# Reshaping a minibinder against a Spirosoma cupin

The target is a cupin, or possibly one domain of it, from an unclassified Spirosoma. The binder's site spans a short helix, several strands and their adjoining loops.

Target sequence: MAILDTGELIRTVTTNYANFLVAEVNDHVVRLSVMTEPYFWHYHPNSDETFMTVEGVLIIELETETIELLPGQLVTIPKNVAHRTLPKGERSVNITFEHSQIETVRIDH

Starting binder, a helical miniprotein of 68 residues: SAEMLRRAIAIMNELEAELPKFGTKEEFLAYIEQQLKDYGLTEAELKYYMGKSLDKMYDMVDDFFRSQ

Computed backbone of the complex, before any changes:
Amino acid sequence: MAILDTGELIRTVTTNYANFLVAEVNDHVVRLSVMTEPYFWHYHPNSDETFMTVEGVLIIELETETIELLPGQLVTIPKNVAHRTLPKGERSVNITFEHSQIETVRIDH
Amino acid sequence: SAEMLRRAIAIMNELEAELPKFGTKEEFLAYIEQQLKDYGLTEAELKYYMGKSLDKMYDMVDDFFRSQ
Repeated sequence: MAILDTGELIRTVTTNYANFLVAEVNDHVVRLSVMTEPYFWHYHPNSDETFMTVEGVLIIELETETIELLPGQLVTIPKNVAHRTLPKGERSVNITFEHSQIETVRIDH
Repeated sequence: SAEMLRRAIAIMNELEAELPKFGTKEEFLAYIEQQLKDYGLTEAELKYYMGKSLDKMYDMVDDFFRSQ
């Protein structure tokens, strides 16, 4: 059991997009995303995905609406729901919770 | 582990920074293999820690060499 300082990890990232595993909870995982540019449109056929914003504002685009997720806010995107994520402004940081075997299907828009 | 995660992040940082120095996709893919060896990580471990990052990285690589 070890404490993971996400602030420290975030400061080591120099890529425009980073998403990495920070914890395992049984058959689910916690991941952290650091974004300065959009991720592509996709869906997950076998897992819901919960997003929680840590820093900045995360935009989650759905086919029918757009969600602005403020720090401390949390939303679950159900399996098979197409979405893409991007920062509002220059940079955002968010956590996701998802099945460890989550599959990603890219959608060409 | 925290140490393997830090190595995985470091590889991703380097790959993005070094991409413009390569003339072909094949040369860059070989560079990825060498970096994994140097950092003591397998491809499976990198994918485990950085899966979505790798997906985005491969898109960036494809776009880069398509624009050459």

All structures and binding effects here are computed, not measured. Each candidate carries substitutions in the binder and is compared with the parent, the best design so far.

## Arg6→Trp and Asn13→Val

Problem: Classify the predicted effect of Arg6→Trp with Asn13→Val on affinity: enhancing, neutral or detrimental?

Solution: Strongly detrimental, and the complex cannot be modelled reliably. In the parent's first helix, Arg6 forms a salt bridge with target Glu8, and Asn13 hydrogen-bonds to target Thr12 and Thr14. Neither replacement suits those polar roles, but their effects cannot be separated.

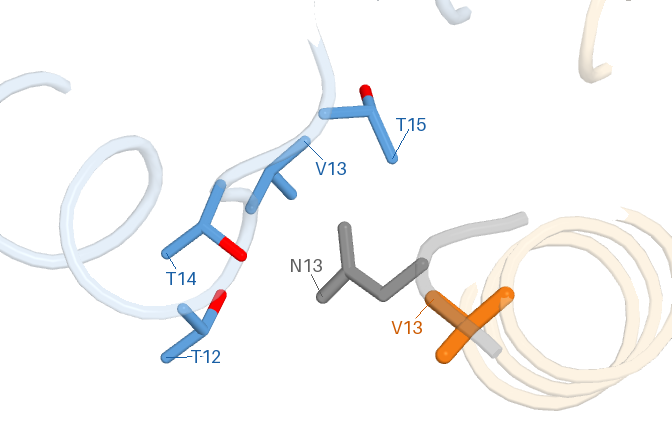
Asn13→Val near target Thr12, Val13, Thr14 and Thr15, with the old side chain gray, the new one orange and target residues blue. Here and below, any dashes link polar atoms that lie close in one sampled model; the text follows the consensus of the predictions, so the two can differ.

## Asn13→Ala

Problem: Is the Asn13→Ala candidate predicted to out-bind the parent?

Solution: No, it falls short. Asparagine's amide hydrogen-bonds to the target backbone at Thr12 and Thr14, whereas alanine only grazes target Thr14 and Thr15. Binder Leu5, Ile9 and Glu16 also lose contacts, suggesting that the amide anchors the first helix.

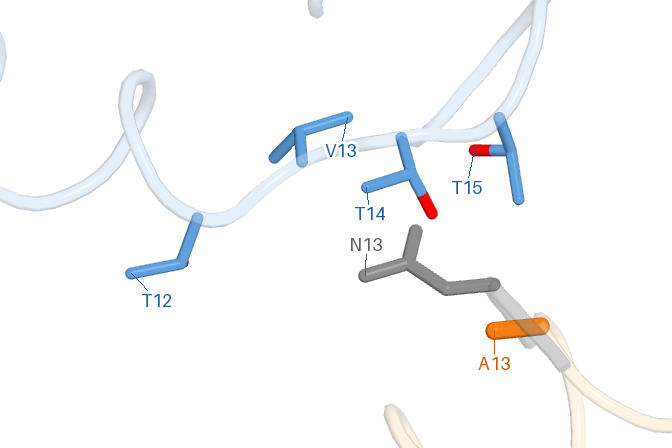
Asn13→Ala beside target Thr12, Val13, Thr14 and Thr15.

## Lys52→Gly

Problem: Up, down or flat: where does Lys52→Gly send predicted binding?

Solution: Down. Near the start of the fourth helix, Lys52 rests against target Asn19 and Tyr39 and forms salt bridges with target Glu49 and Glu98. Glycine gives up the bridges and nearly all the packing, and its flexibility may loosen the helix.

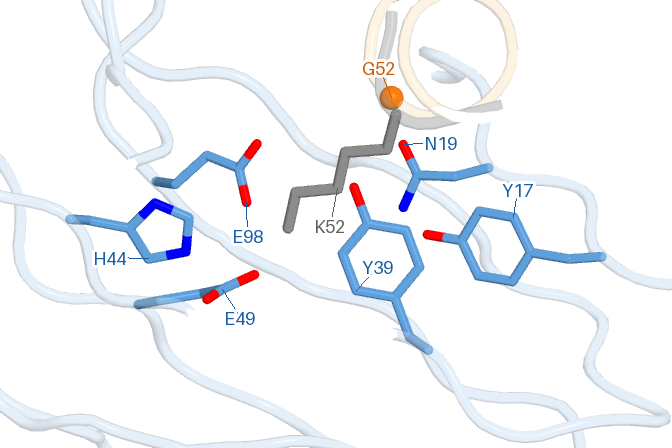
Lys52→Gly with target Asn19, Tyr39, Glu49 and Glu98.

## Tyr48→Arg

Problem: Is Tyr48→Arg expected to be enhancing, neutral or detrimental for affinity?

Solution: Neutral. This third-helix position stays against target Leu21 and trades a hydrogen bond to target Glu24 for a salt bridge, while its backbone bond to target Arg31 disappears. The changes may simply cancel.

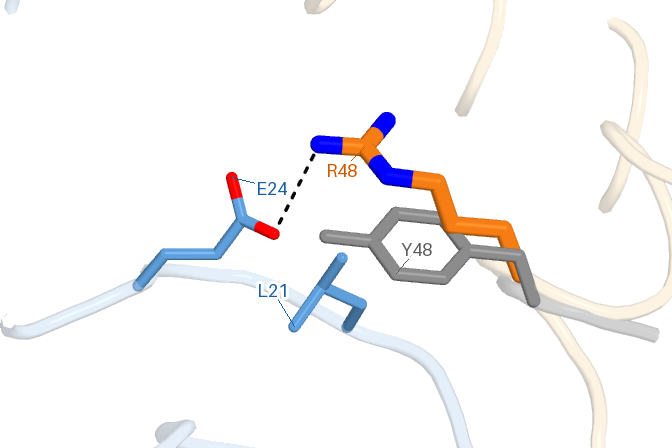
Tyr48→Arg beside target Leu21 and Glu24.

## Lys52→Pro

Problem: Can the Lys52→Pro candidate out-bind the parent in the prediction?

Solution: Yes, it can. The salt bridges go, but proline keeps contact with target Asn19 and Tyr39 and adds Tyr17. Binder Lys56 gains a hydrogen bond to the backbone of target Pro38. Unlike glycine, proline offers a packing surface and rigidity in a helix's first turn, which may explain their opposite outcomes. This candidate becomes the parent.

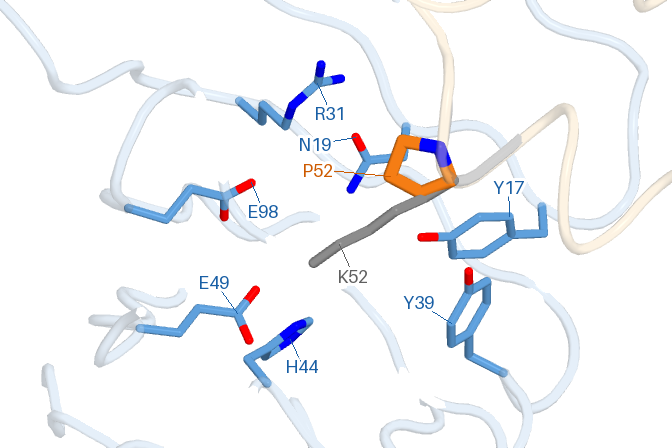
Lys52→Pro with target Tyr17, Asn19, Tyr39, Glu49 and Glu98.

## Ala2→Leu

Problem: Does Ala2→Leu move predicted binding up, down or leave it flat?

Solution: Flat. At the tip of the first helix, alanine brushes target Leu4, while leucine settles against target Leu9. Binder Pro52 loses contact with target Tyr17, and the added hydrophobic contact brings no clear benefit.

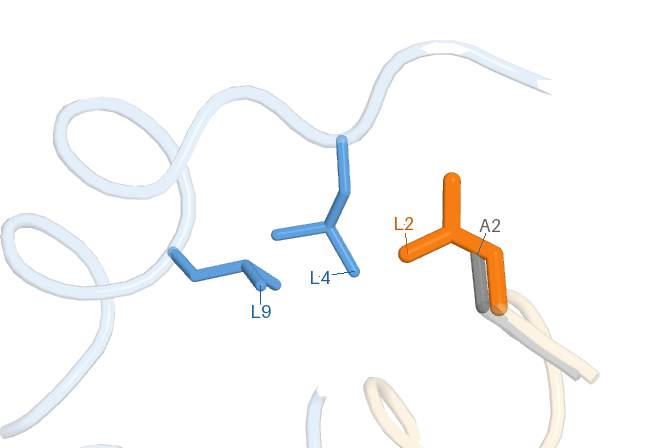
Ala2→Leu near target Leu4 and Leu9.

## Met57→Gln

Problem: Classify the computed effect of Met57→Gln on affinity: enhancing, neutral or detrimental?

Solution: Strongly detrimental. Neither side chain at this fourth-helix position steadily touches the target, and binder Pro52 losing target Tyr17 hardly explains the drop. Methionine may support the binder's own core in a way polar glutamine cannot.

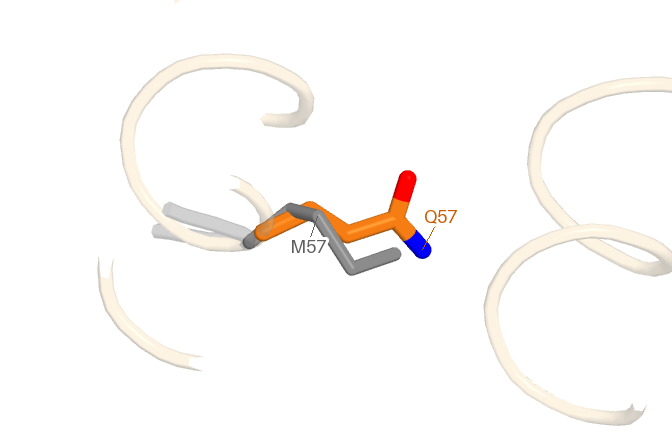
Met57→Gln, with no target residue near enough to draw.

## Asn13→Gln and Pro52→Lys

Problem: Is a candidate with Asn13→Gln and Pro52→Lys expected to out-bind the parent?

Solution: No, it falls far short, with no dependable binding arrangement. Restoring lysine undoes the earlier gain, and glutamine's extra length may misplace the amide that bonds to target Thr12 and Thr14. The starting design docks with Lys52, which casts suspicion on glutamine, although it is not tested alone.

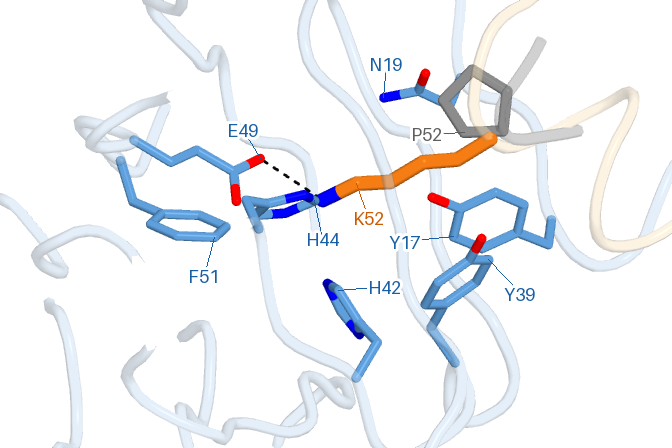
Pro52→Lys near target Tyr17, Asn19, Tyr39 and Glu49.

## Ile9→Phe

Problem: Up, down or flat: how does Ile9→Phe affect modelled binding?

Solution: Sharply down. From the first helix, isoleucine nestles against target Leu9, Val13 and Phe20, but phenylalanine retains only Phe20. Binder Asn13 also loses its bonds to the target backbone, so the bulky ring probably pushes the helix out of position.

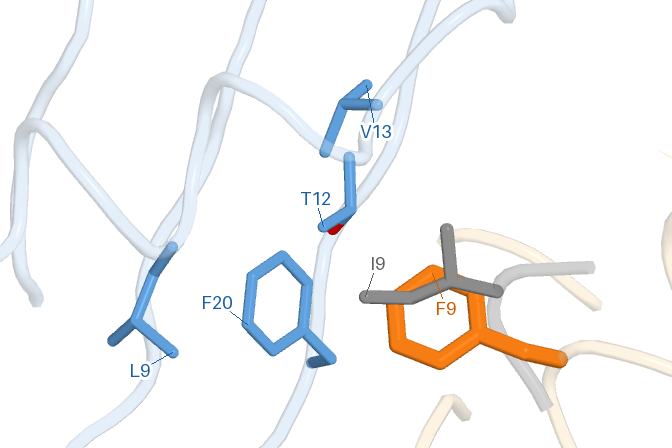
Ile9→Phe among target Leu9, Thr12, Val13 and Phe20.

## Phe22→Tyr

Problem: Should Phe22→Tyr be classed as enhancing, neutral or detrimental for predicted affinity?

Solution: Neutral. This loop position makes no lasting target contact with either ring, and the added hydroxyl seems tolerated. Binder Lys56 loses its bond to target Pro38 at no evident cost.

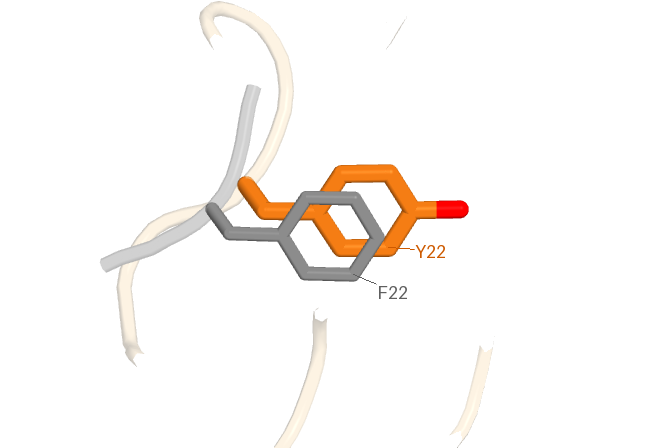
Phe22→Tyr, with no target residue close enough to show.

## Asp59→Asn

Problem: Can the Asp59→Asn candidate beat the parent's computed binding?

Solution: No, it ties. The fourth helix's salt bridge to target Arg106 becomes a hydrogen bond, and asparagine also lies against Arg106 and target Phe40. A neutral polar partner appears sufficient here.

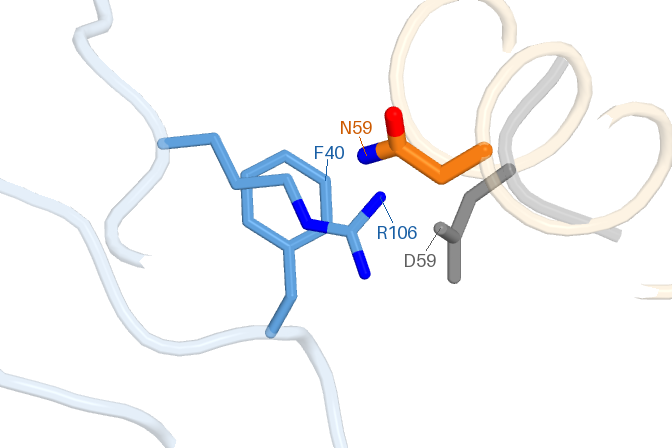
Asp59→Asn beside target Phe40 and Arg106.

## Glu16→Tyr and Gly51→Pro

Problem: With Glu16→Tyr and Gly51→Pro together, is predicted binding up, down or flat?

Solution: Far down, and the binder's placement becomes uncertain. In the parent, first-helix Glu16 touches target Thr15 and hydrogen-bonds to the backbone of target Asn16, while Gly51 opens the fourth helix, skimming target Arg31. Tyrosine could break that bond, proline could strain the backbone, or both.

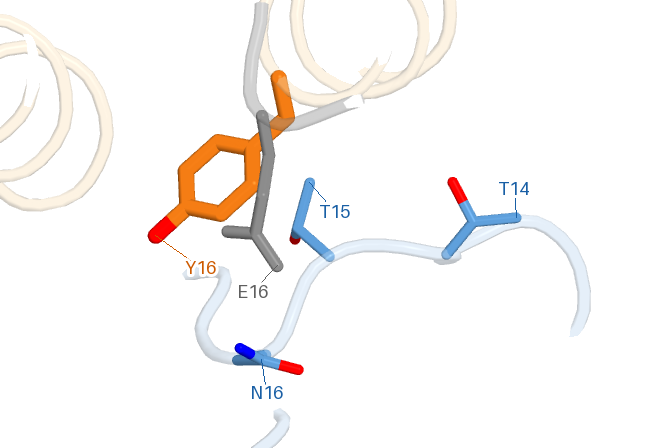
Glu16→Tyr near target Thr14, Thr15 and Asn16.

## Met12→Asn

Problem: Classify the expected effect of Met12→Asn on affinity: enhancing, neutral or detrimental?

Solution: Strongly detrimental. Methionine only brushes target Thr15, and asparagine is similarly marginal beside target Thr15 and Tyr17. Binder Ile9 loses target Val13, but contacts explain little. A short polar side chain may destabilize the first helix or its packing within the binder.

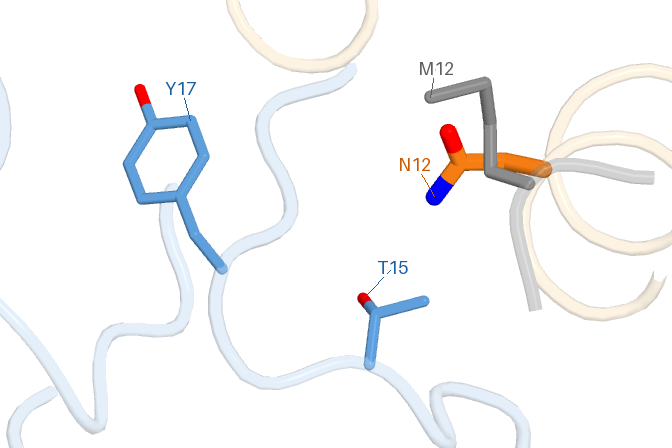
Met12→Asn near target Thr15 and Tyr17.

## Met50→Asp and Asp59→Asn

Problem: Is a candidate with Met50→Asp and Asp59→Asn predicted to out-bind the parent?

Solution: No, it falls far short. In the loop before the fourth helix, Asp50 abandons methionine's contact with target Phe20, instead touching target Leu21 and forming a salt bridge with target Arg31. Binder Asn59 meets target Phe40 but loses Arg106. Because Asp59→Asn alone is neutral, putting a charge in methionine's hydrophobic spot is the likelier cause.

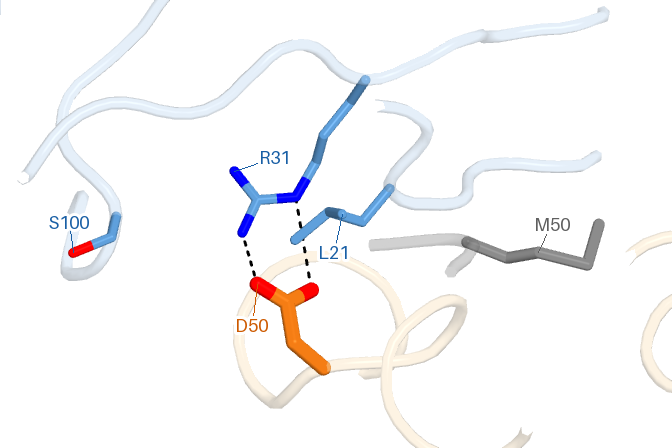
Met50→Asp near target Leu21, Arg31 and Ser100, with the old binder overlaid on the new pose.

## Tyr48→Lys and Met60→Asp

Problem: Up, down or flat: how do Tyr48→Lys and Met60→Asp affect computed binding?

Solution: Up. Binder Lys48 keeps the contact with target Leu21 and the backbone bond to target Arg31, but loses the bond to target Glu24. In the fourth helix, Met60 has no steady partner, whereas Asp60 hydrogen-bonds to target Asn16, despite the like charge of target Glu37 nearby. Binder Lys56 also gains a bond to Asn16. These bonds may explain the gain, though neither substitution is isolated. Both carry forward into the new parent.

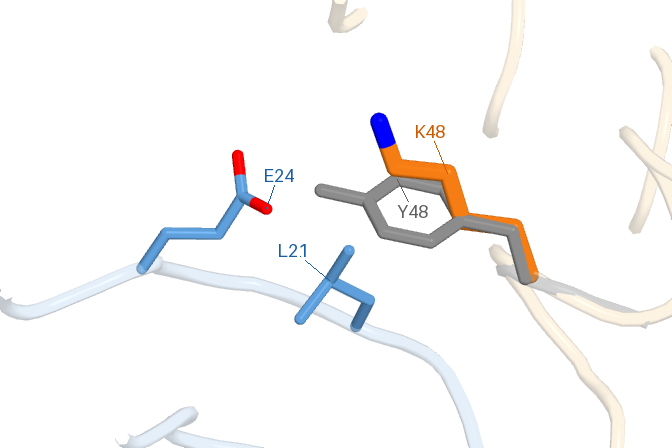
Tyr48→Lys beside target Leu21 and Glu24.

## Met4→Lys and Asp59→Ser

Problem: Is Met4→Lys with Asp59→Ser enhancing, neutral or detrimental for modelled affinity?

Solution: Neutral. Position 4, in the first helix, stays clear of the target. Binder Ser59 gives up contact with target Phe40 and replaces the salt bridge to target Arg106 with a hydrogen bond, again suggesting that the charge is dispensable.

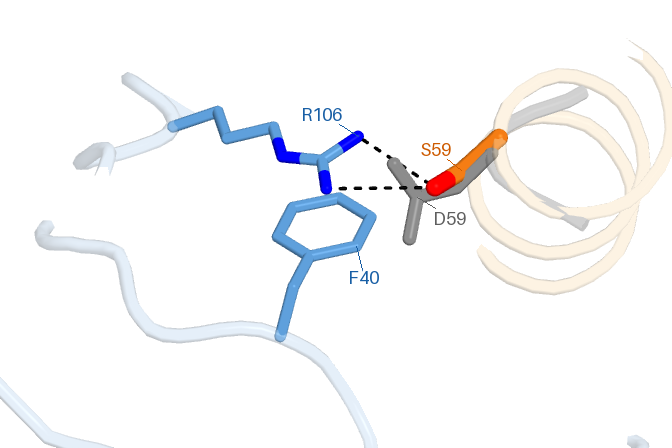
Asp59→Ser beside target Phe40 and Arg106.

## Met57→Gln in the Lys48, Asp60 parent

Problem: Can Met57→Gln out-bind this parent in the prediction?

Solution: No, it again falls far short. The position still has no stable target contact, yet binder Ile9, Pro52 and Asp55 lose interactions with target Leu9, Tyr39 and Phe40, respectively. Such scattered losses fit a structural role for methionine.

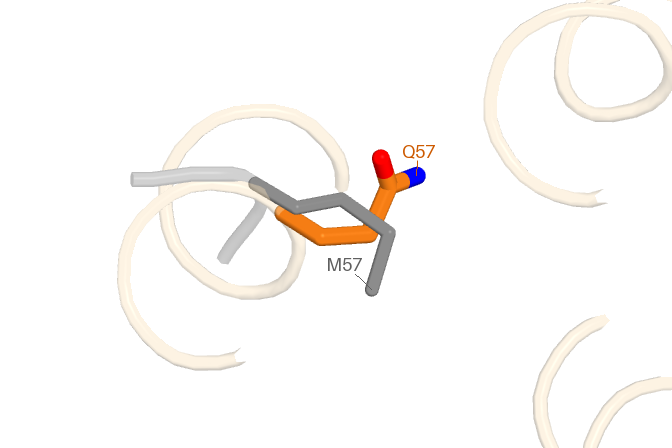
Met57→Gln, with no target residue within drawing range.

## Met50→Ala

Problem: Is predicted binding up, down or flat after Met50→Ala?

Solution: Steeply down. Methionine covers target Ala18 and Phe20, while alanine reaches only Phe20. Neighboring binder Tyr49 and Pro52 lose backbone bonds to target Arg31 and Tyr39, although binder Lys48 gains a salt bridge to target Glu24. The long hydrophobic side chain probably seats the whole loop.

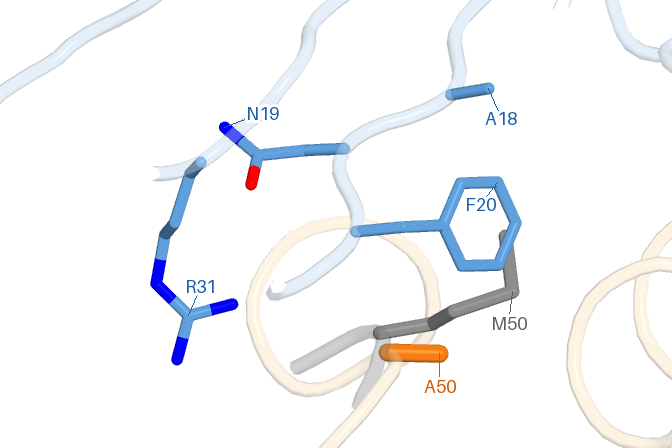
Met50→Ala with target Ala18, Asn19, Phe20 and Arg31.

## Lys37→Arg and Met50→Ala

Problem: Classify the predicted effect of Lys37→Arg with Met50→Ala: enhancing, neutral or detrimental?

Solution: Strongly detrimental. Binder position 37, in the second helix, has no steady target partner either way. Binder Ala50 again loses target Ala18, and binder Tyr49 loses its bond to target Arg31. Met50→Ala alone causes a large drop, and arginine offers no rescue.

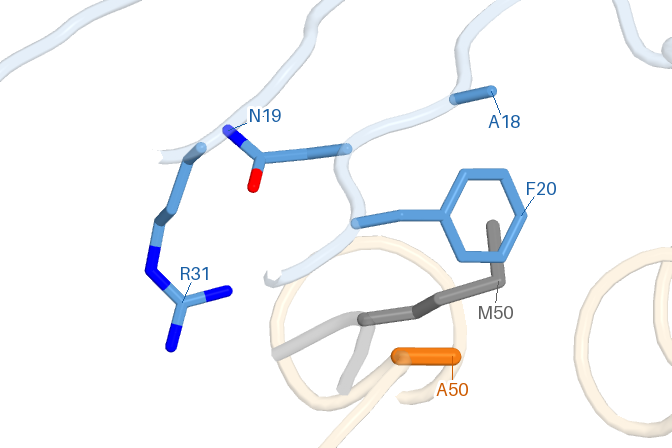
Met50→Ala near target Ala18, Asn19, Phe20 and Arg31.

## The final design and what the target wants

The best design carries Tyr48→Lys, Lys52→Pro and Met60→Asp. It has a confidently modelled interface and is predicted to bind far better than the start.

Final sequence: SAEMLRRAIAIMNELEAELPKFGTKEEFLAYIEQQLKDYGLTEAELKKYMGPSLDKMYDDVDDFFRSQ

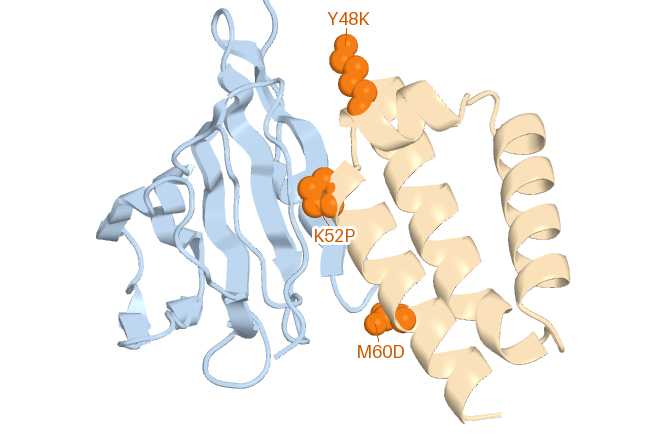
The final complex, with the target pale blue, the binder pale orange and side chains that differ from the start as orange spheres.

The predictions favor hydrophobic cover around target Phe20, supplied by binder Leu5, a compact branched Ile9 and a long nonpolar Met50. Beside this patch they favor a short amide, binder Asn13, bonding to target Thr12 and Thr14. Binder Tyr49 and Ser53 hydrogen-bond to the target backbone at Leu21 and Asn19, although neither is varied.

Against target Asn19 and Tyr39, proline at binder position 52 does better than lysine or glycine. Binder Lys48 and Asp60 are favored as a pair, with Asp60 joining binder Glu16 and Lys56 around target Asn16. Salt bridges seem less decisive than fit: target Arg106 accepts a neutral hydrogen-bonding partner at binder position 59.

The predictions disfavor an aromatic ring at binder position 9, losing Asn13, and shrinking or charging Met50. They also disfavor polar replacements for binder Met12 and Met57, which hardly meet the target but may hold the binder in shape.